Engineer: The target is Tektin from unclassified Candidatus Saccharibacteria, possibly just one domain of it.

Target sequence: MTTSHTTIFIRSISPRTWLEGYNNPSIIEDKIRQKKLAIANIQCLLEEAVQRKDTSLQQTCEIVIRQATREVALLRRRQERAIVKMTRSLNAL

Starting minibinder: MSERALLRALVFLIASAAKDYFEDNGLSDGDEVEFEIEVEDEDDNGKRRDYRATVSRSNGRYSIEIRSASDGSLRARATVRENSYIPEDIEILN

Predicted starting complex, target first:
């Protein structure tokens, strides 16, 4: 069986100055929640595209959902690292 | 997979990335951010496409432009409202 997919990498090339909340687990959780809401909206759009047999929109939605799901997983890893760092700081007190 | 469908998807993804970047870095209206985009499509003999996106924000809207990295030609543009997940006015170019 040939399993095929499109791999997309997106990274900023502009200068970065991270705000204080970048590694705050609660703020990261809010970002995850917002991305999950966005995925749900795109899943509704995908269902409409399937019903209308709009193949182009169907492909678009499938790509977006797959990539956004991966981004949620990456945010979970960032959150896990932030929690570990916070736990280590507390234990050092 | 058609490049048209891919470019529409990239518009959605870049809109999300730009919102995150503006929020994470405290950017405001008048600022601009750039992204590198690498696409590898295993279904199309591992065909690789490279793009560059620029995004600016003005009057509660992000303006997105996606260009081919190889020749700089404009391949897509769109807008998205600050409080929306759905890009608008999507134009896919040759």

Analyst: Every structure and outcome here is computed, not measured in a lab.

Engineer: In the first trial, what happens to binding with the binder's Ala9 to Met and Ile14 to Lys?

Analyst: It likely drops sharply, and no reliable complex emerges. In the binder's helix, Ala9 rests against target Thr60 and Ile63, and Ile14 against target Ile10. Added bulk or a buried charge could disrupt this packing, but the mutations aren't separated.

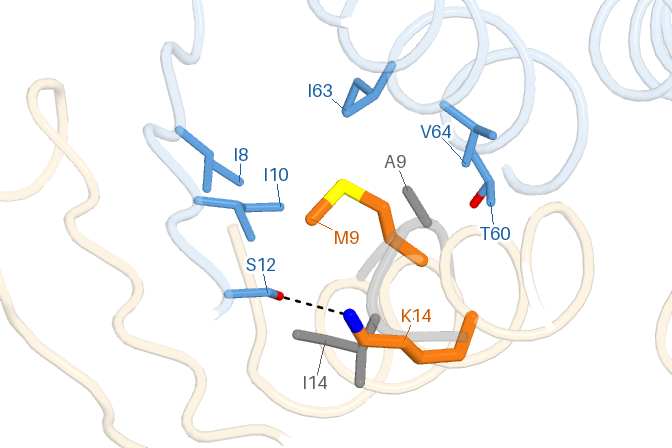
Ala9 to Met and Ile14 to Lys near target Ile10, Thr60 and Ile63, with old side chains gray, new ones orange and target residues blue. Throughout, dashed lines are the polar contacts of just the one model drawn; some don't hold up in repeat predictions, and the text doesn't count them.

Engineer: Is binding worse or better with Arg8 to Asp and Glu34 to Arg?

Analyst: Far worse, by prediction, with no dependable pose. Binder Arg8 hydrogen-bonds to target Ser56 and touches Thr60, while Glu34, on the binder's first strand, pairs with the backbone of target Ile13. Either charge reversal could be responsible.

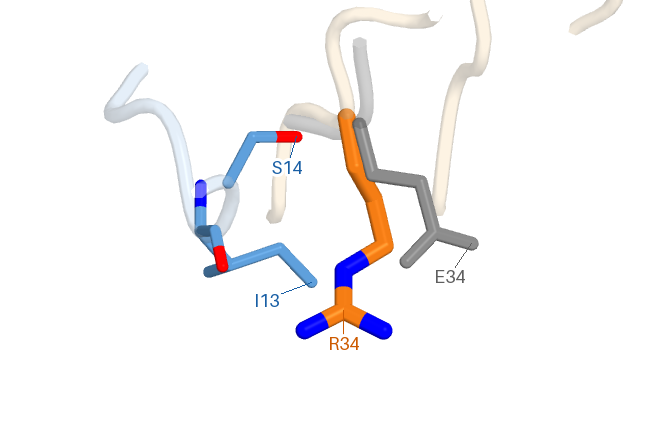
Glu34 to Arg, laid onto the earlier pose, beside target Ile13 and Ser14.

Engineer: What's the verdict on Ser2 to Gln with Arg8 to Trp?

Analyst: Strongly unfavourable for predicted binding, and the pose is again uncertain. Binder Ser2, in the opening loop, only grazes target Gln59. A rigid ring may fit poorly where Arg8 reaches target Ser56, though neither mutation is isolated.

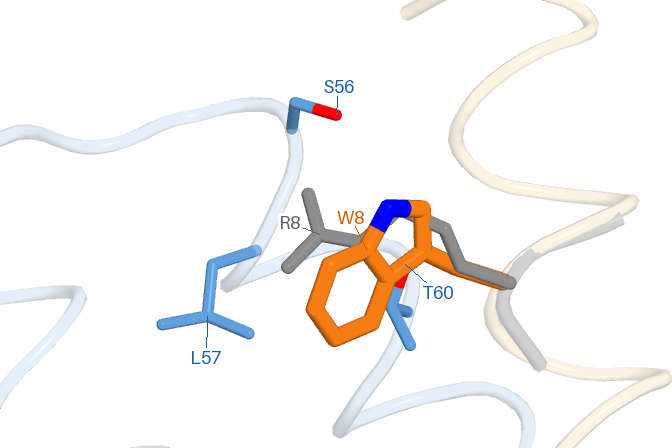
Arg8 to Trp, laid onto the earlier pose, near target Ser56, Leu57 and Thr60.

Engineer: What happens with Asp24 to Trp and Val33 to Phe?

Analyst: Binding likely goes down. Binder Trp24 packs against target Trp18, Ile27 and Lys31, but gives up aspartate's salt bridge to Lys31 and backbone bond to Leu19. Binder Phe33 reaches target Pro15. The pose shifts, suggesting the larger rings don't fit the original arrangement.

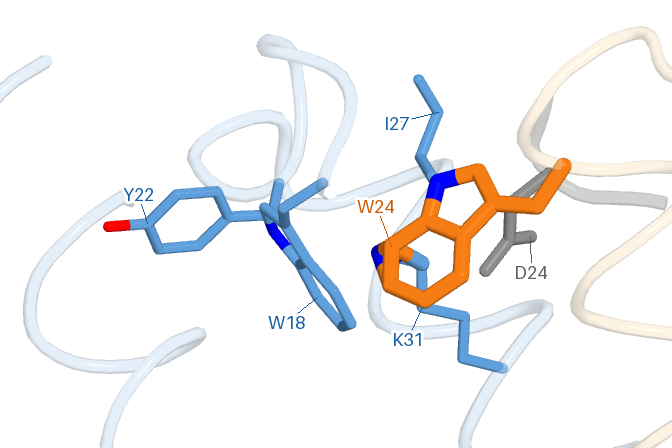
Asp24 to Trp, with the old binder laid onto the new pose, near target Trp18, Ile27 and Lys31.

Engineer: Is binding worse or better with Ser16 to Glu and Phe35 to Arg?

Analyst: Neither; it's predicted to be about unchanged. Binder Glu16 turns a hydrogen bond with target Lys35 into a salt bridge, but sits near target Glu71, a like charge. Binder Arg35 keeps phenylalanine's packing on target Ile10 and Ser12, though not Arg11. Gains and losses may cancel.

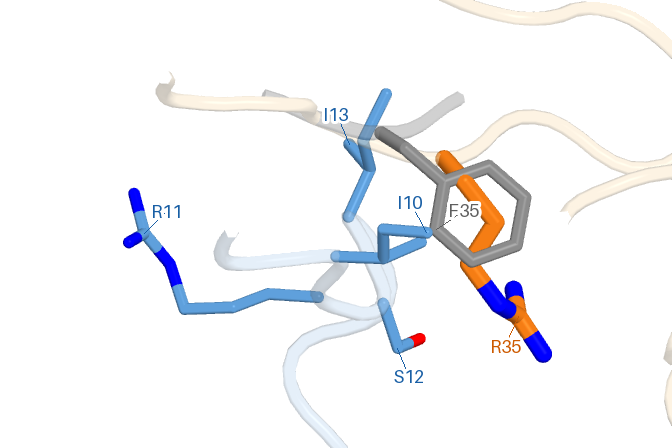
Phe35 to Arg beside target Ile10, Arg11 and Ser12.

Engineer: What's the verdict on Asp41 to Ser?

Analyst: Neutral for modelled binding. Both side chains, on the binder's first strand, merely brush target His5 and Thr6, so little seems to depend on this charge.

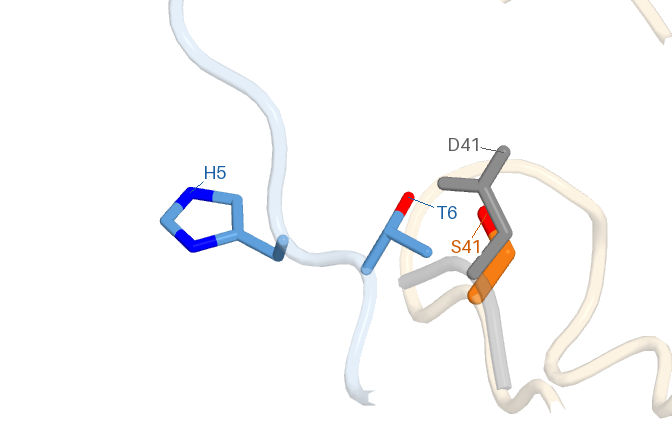
Asp41 to Ser near target His5 and Thr6.

Engineer: What happens with Arg8 to Gln and Tyr21 to Gln?

Analyst: Binding likely stays put. Binder Gln8 hydrogen-bonds to target Thr60 instead of Ser56, so arginine appears dispensable. Binder Gln21 gives up most of tyrosine's contact with target Ser12 through Arg16, at no evident net cost.

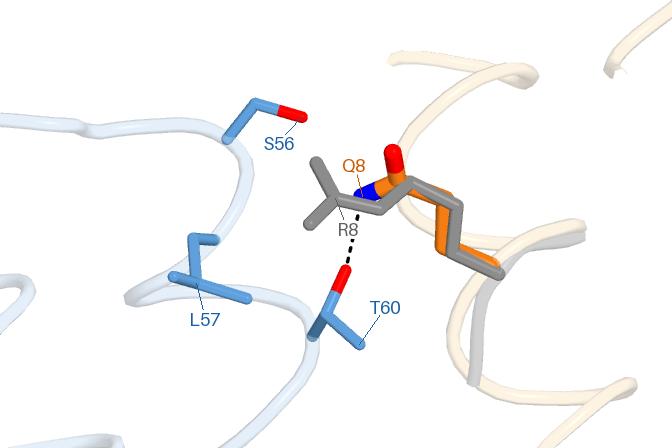
Arg8 to Gln near target Ser56, Leu57 and Thr60.

Engineer: Is binding worse or better with Glu40 to Ile?

Analyst: Better, in the prediction, and this becomes the baseline. Binder residue 40 keeps its backbone bond to target Thr7, so its direct contacts don't explain the gain. Isoleucine's branched side chain favours strands and may steady the pairing. Elsewhere, binder Phe12 gains target Leu45, while binder Asp20 loses its salt bridge to target Lys31.

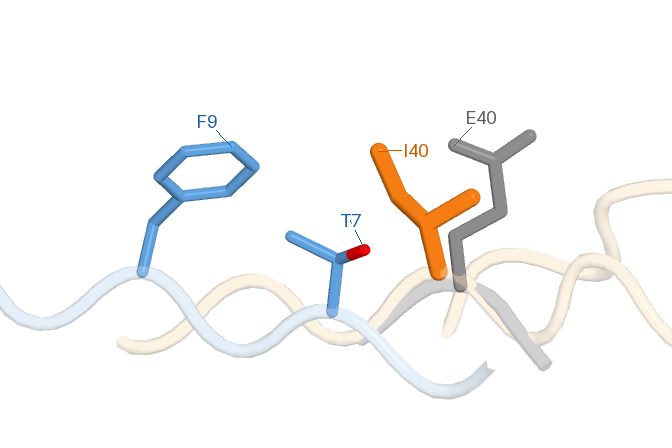
Glu40 to Ile beside target Thr7 and Phe9.

Engineer: What's the verdict on Phe35 to Trp with Glu38 to Val?

Analyst: Unfavourable, with weaker predicted binding. Binder Trp35 touches the same target residues as phenylalanine, Ile10 through Ser12. Binder Val38 still pairs with target Phe9 but loses glutamate's salt bridge to Arg11. Either mutation could contribute.

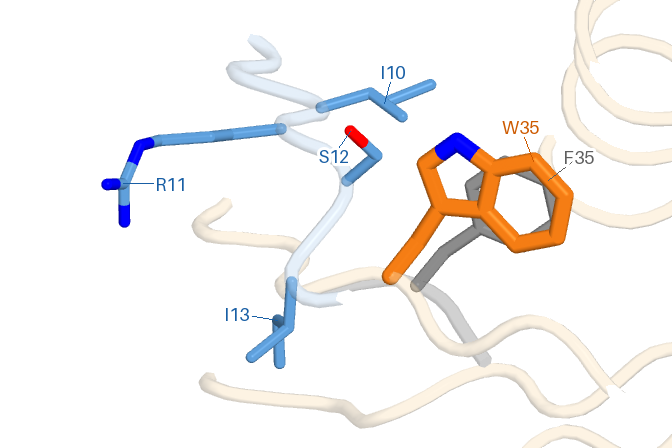
Phe35 to Trp beside target Ile10, Arg11 and Ser12.

Engineer: What happens with Glu23 to Ser and Tyr85 to His?

Analyst: Binding likely holds steady. Binder Ser23 loses the helix position's salt bridge to target Lys31. In a binder loop, His85 keeps target Ala38 but drops tyrosine's contacts with Gln34, Leu37 and Asn41. These contacts seem expendable.

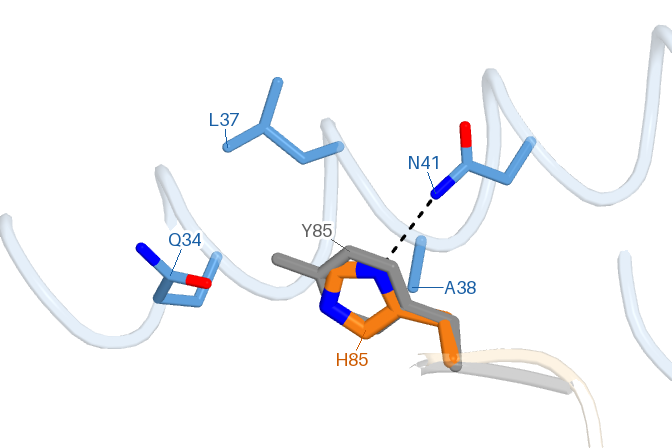
Tyr85 to His near target Gln34, Leu37, Ala38 and Asn41.

Engineer: Is binding worse or better with Phe35 to Trp alone?

Analyst: Worse, as modelled, so tryptophan carries a cost of its own. Its target partners are unchanged, but binder Phe12 loses target Leu45 and binder Tyr85 loses target Leu37. The larger ring may nudge the surrounding packing.

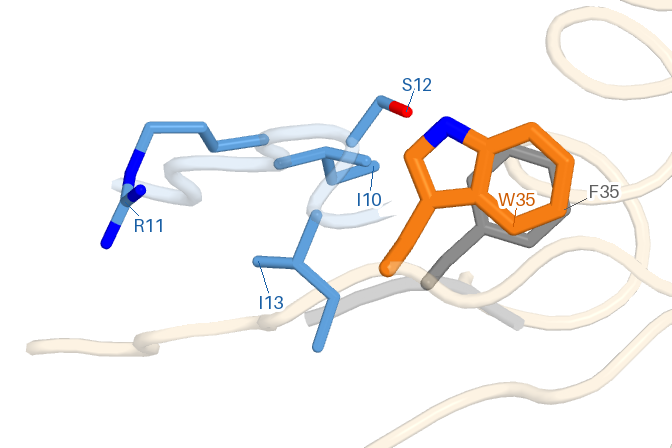
Phe35 to Trp against target Ile10 through Ile13.

Engineer: What's the verdict on Glu23 to Ser with Phe35 to Trp?

Analyst: Neutral, with predicted binding near the baseline's. The binder loses Glu23's bridge to target Lys31, and Trp35 keeps its usual partners. The contacts don't explain why tryptophan's cost disappears here.

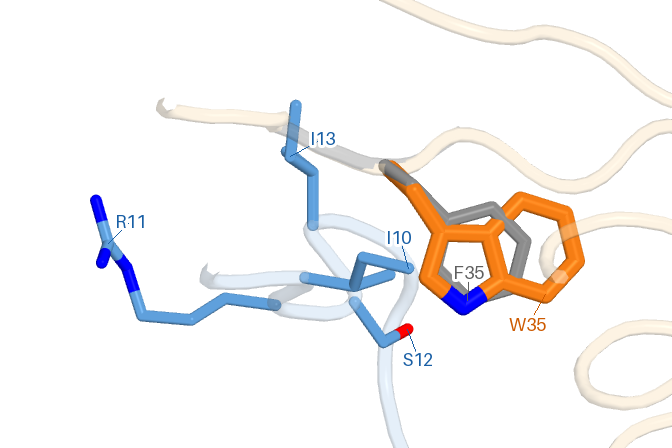
Phe35 to Trp alongside target Ile10, Arg11 and Ser12.

Engineer: What happens with Phe35 to Ile?

Analyst: Binding likely falls steeply, with no trustworthy pose. Binder Phe35 lies across target Ile10, Arg11 and Ser12. Since arginine and tryptophan both preserve a complex, the position may need reach or a flat group, which short, branched isoleucine lacks.

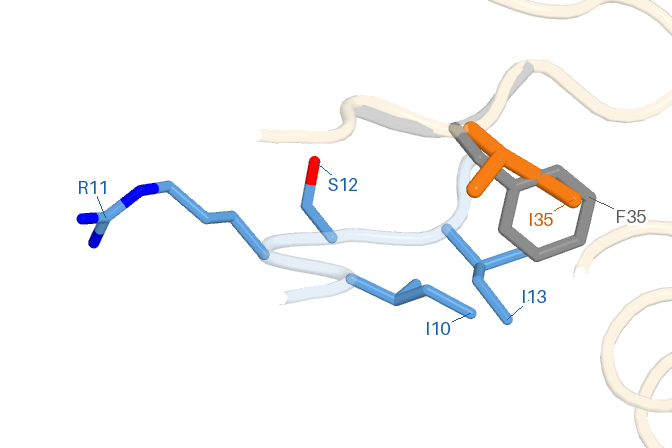
Phe35 to Ile near target Ile10, Arg11 and Ser12.

Engineer: Is binding worse or better with Tyr85 to His alone?

Analyst: Neither, by prediction. Binder His85 packs on target Leu37 and Ala38 and hydrogen-bonds to Asn41 instead of Gln34. One polar ring apparently stands in for another.

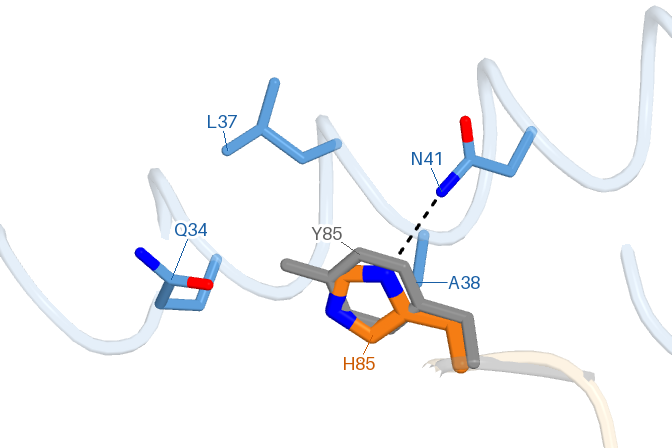
Tyr85 to His beside target Leu37, Ala38 and Asn41.

Engineer: What's the verdict on Met1 to Leu with Tyr85 to His?

Analyst: Neutral; computed binding hardly moves. Binder Leu1 keeps methionine's packing on target Thr6 and Ile63, losing Thr3, and His85 again bonds to target Asn41. Both swaps preserve similar chemistry.

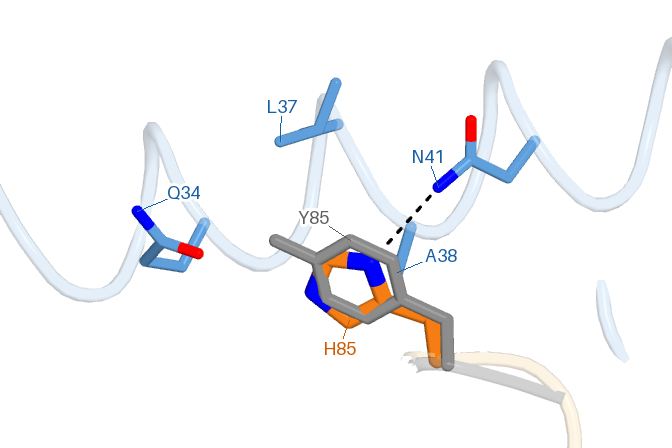
Tyr85 to His facing target Gln34, Leu37, Ala38 and Asn41.

Engineer: What happens with Ser16 to Trp and Glu23 to Ser?

Analyst: Binding likely goes up, and both mutations join Ile40 in the baseline. Binder Trp16 trades serine's hydrogen bond to target Lys35 for packing on Ala38, Ile42 and Val64. Binder Ser23 lets go of target Lys31, while binder Asp20 regains it. Covering that hydrophobic patch plausibly helps, but Trp16 isn't tried alone, so the gain belongs to the pair.

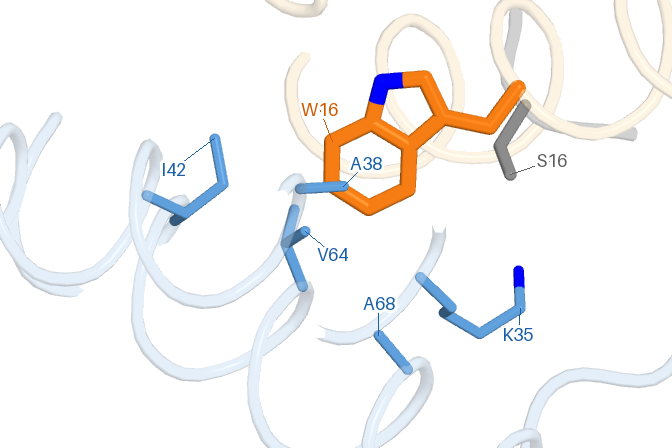
Ser16 to Trp among target Lys35, Ala38, Ile42 and Val64.

Engineer: Is binding worse or better with Ser58 to Asp?

Analyst: Neither; no real change is expected. This position on the binder's second strand makes no lasting target contact with either side chain.

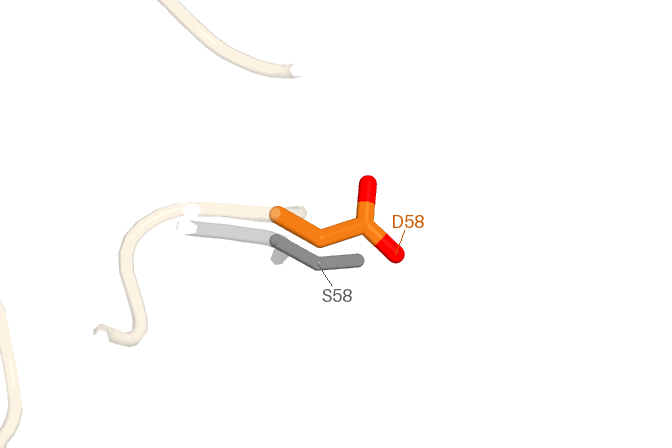
Ser58 to Asp, with no target residue close enough to draw.

Engineer: What's the verdict on Phe35 to Trp and Glu38 to Val on this baseline?

Analyst: Unfavourable, with weaker modelled binding. Both keep their target partners, and Glu38 has no salt bridge to lose this time. Binder Phe12, Ile14 and Tyr85 lose hydrophobic contacts while others form, perhaps reflecting a less suitable fit.

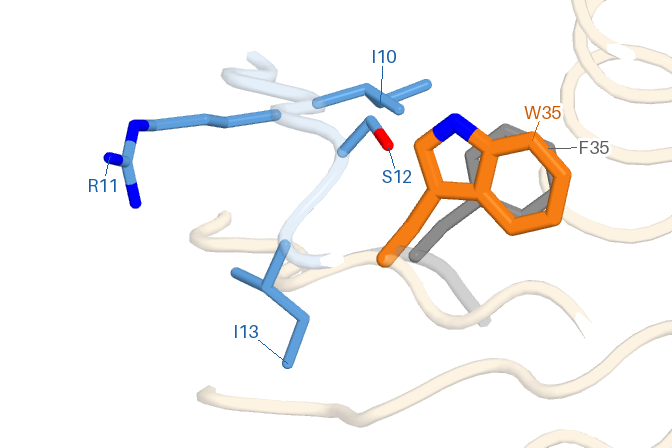
Phe35 to Trp next to target Ile10, Arg11 and Ser12.

Engineer: What happens with Met1 to Leu alone?

Analyst: Binding likely stays put. Binder Leu1 only skims target Thr6 and Ile63, where methionine packs, suggesting this end contributes little.

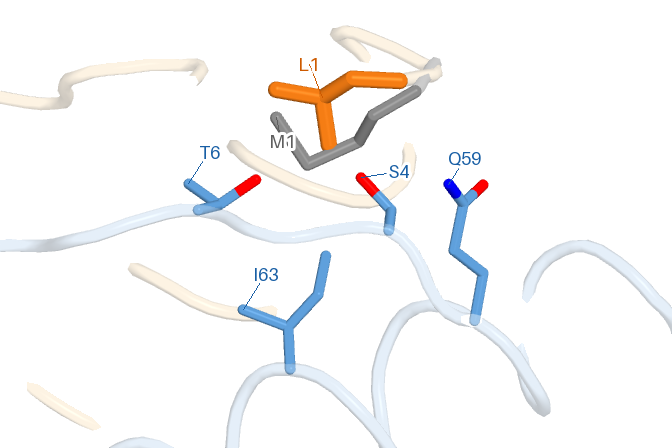
Met1 to Leu near target Ser4, Thr6, Gln59 and Ile63.

Engineer: Which design comes out best?

Analyst: The one carrying Ser16 to Trp, Glu23 to Ser and Glu40 to Ile. It's predicted to bind far better than the start, with a confidently modelled interface.

Final sequence: MSERALLRALVFLIAWAAKDYFSDNGLSDGDEVEFEIEVIDEDDNGKRRDYRATVSRSNGRYSIEIRSASDGSLRARATVRENSYIPEDIEILN

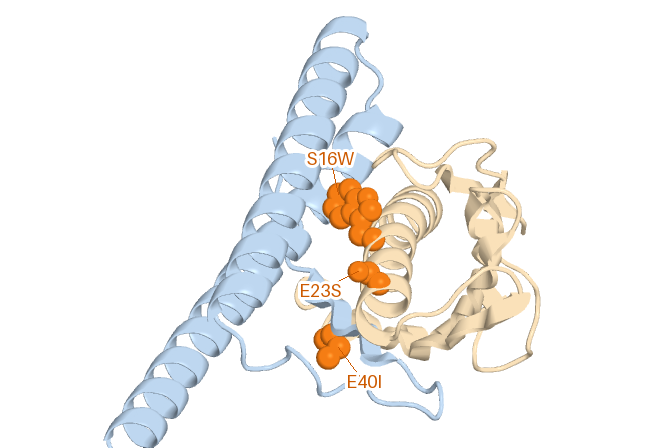
The final complex, with the target pale blue, the binder pale orange and side chains that differ from the start as orange spheres.

Engineer: What does this target want from a binder?

Analyst: The predictions favour backbone pairing between binder residues 34 to 42 and target His5 through Ile13, with strand-friendly Ile40 and with Phe35 lying over target Ile10. Alongside, they favour a helix whose Phe12 and Trp16 cover the hydrophobic patch around target Ile42 and Val64, with Trp16 accompanied by Ser23. Acidic Asp20 and Asp24 in the binder meet target Lys31.

They argue for keeping binder Ala9 small and Ile14 nonpolar, and against Asp8 with Arg34, Gln2 with Trp8, or Trp24 with Phe33, though all that evidence comes from pairs. At binder position 35, they disfavour isoleucine strongly and tryptophan usually. Binder positions 1, 41, 58 and 85 tolerate the swaps tried, without predicted gain.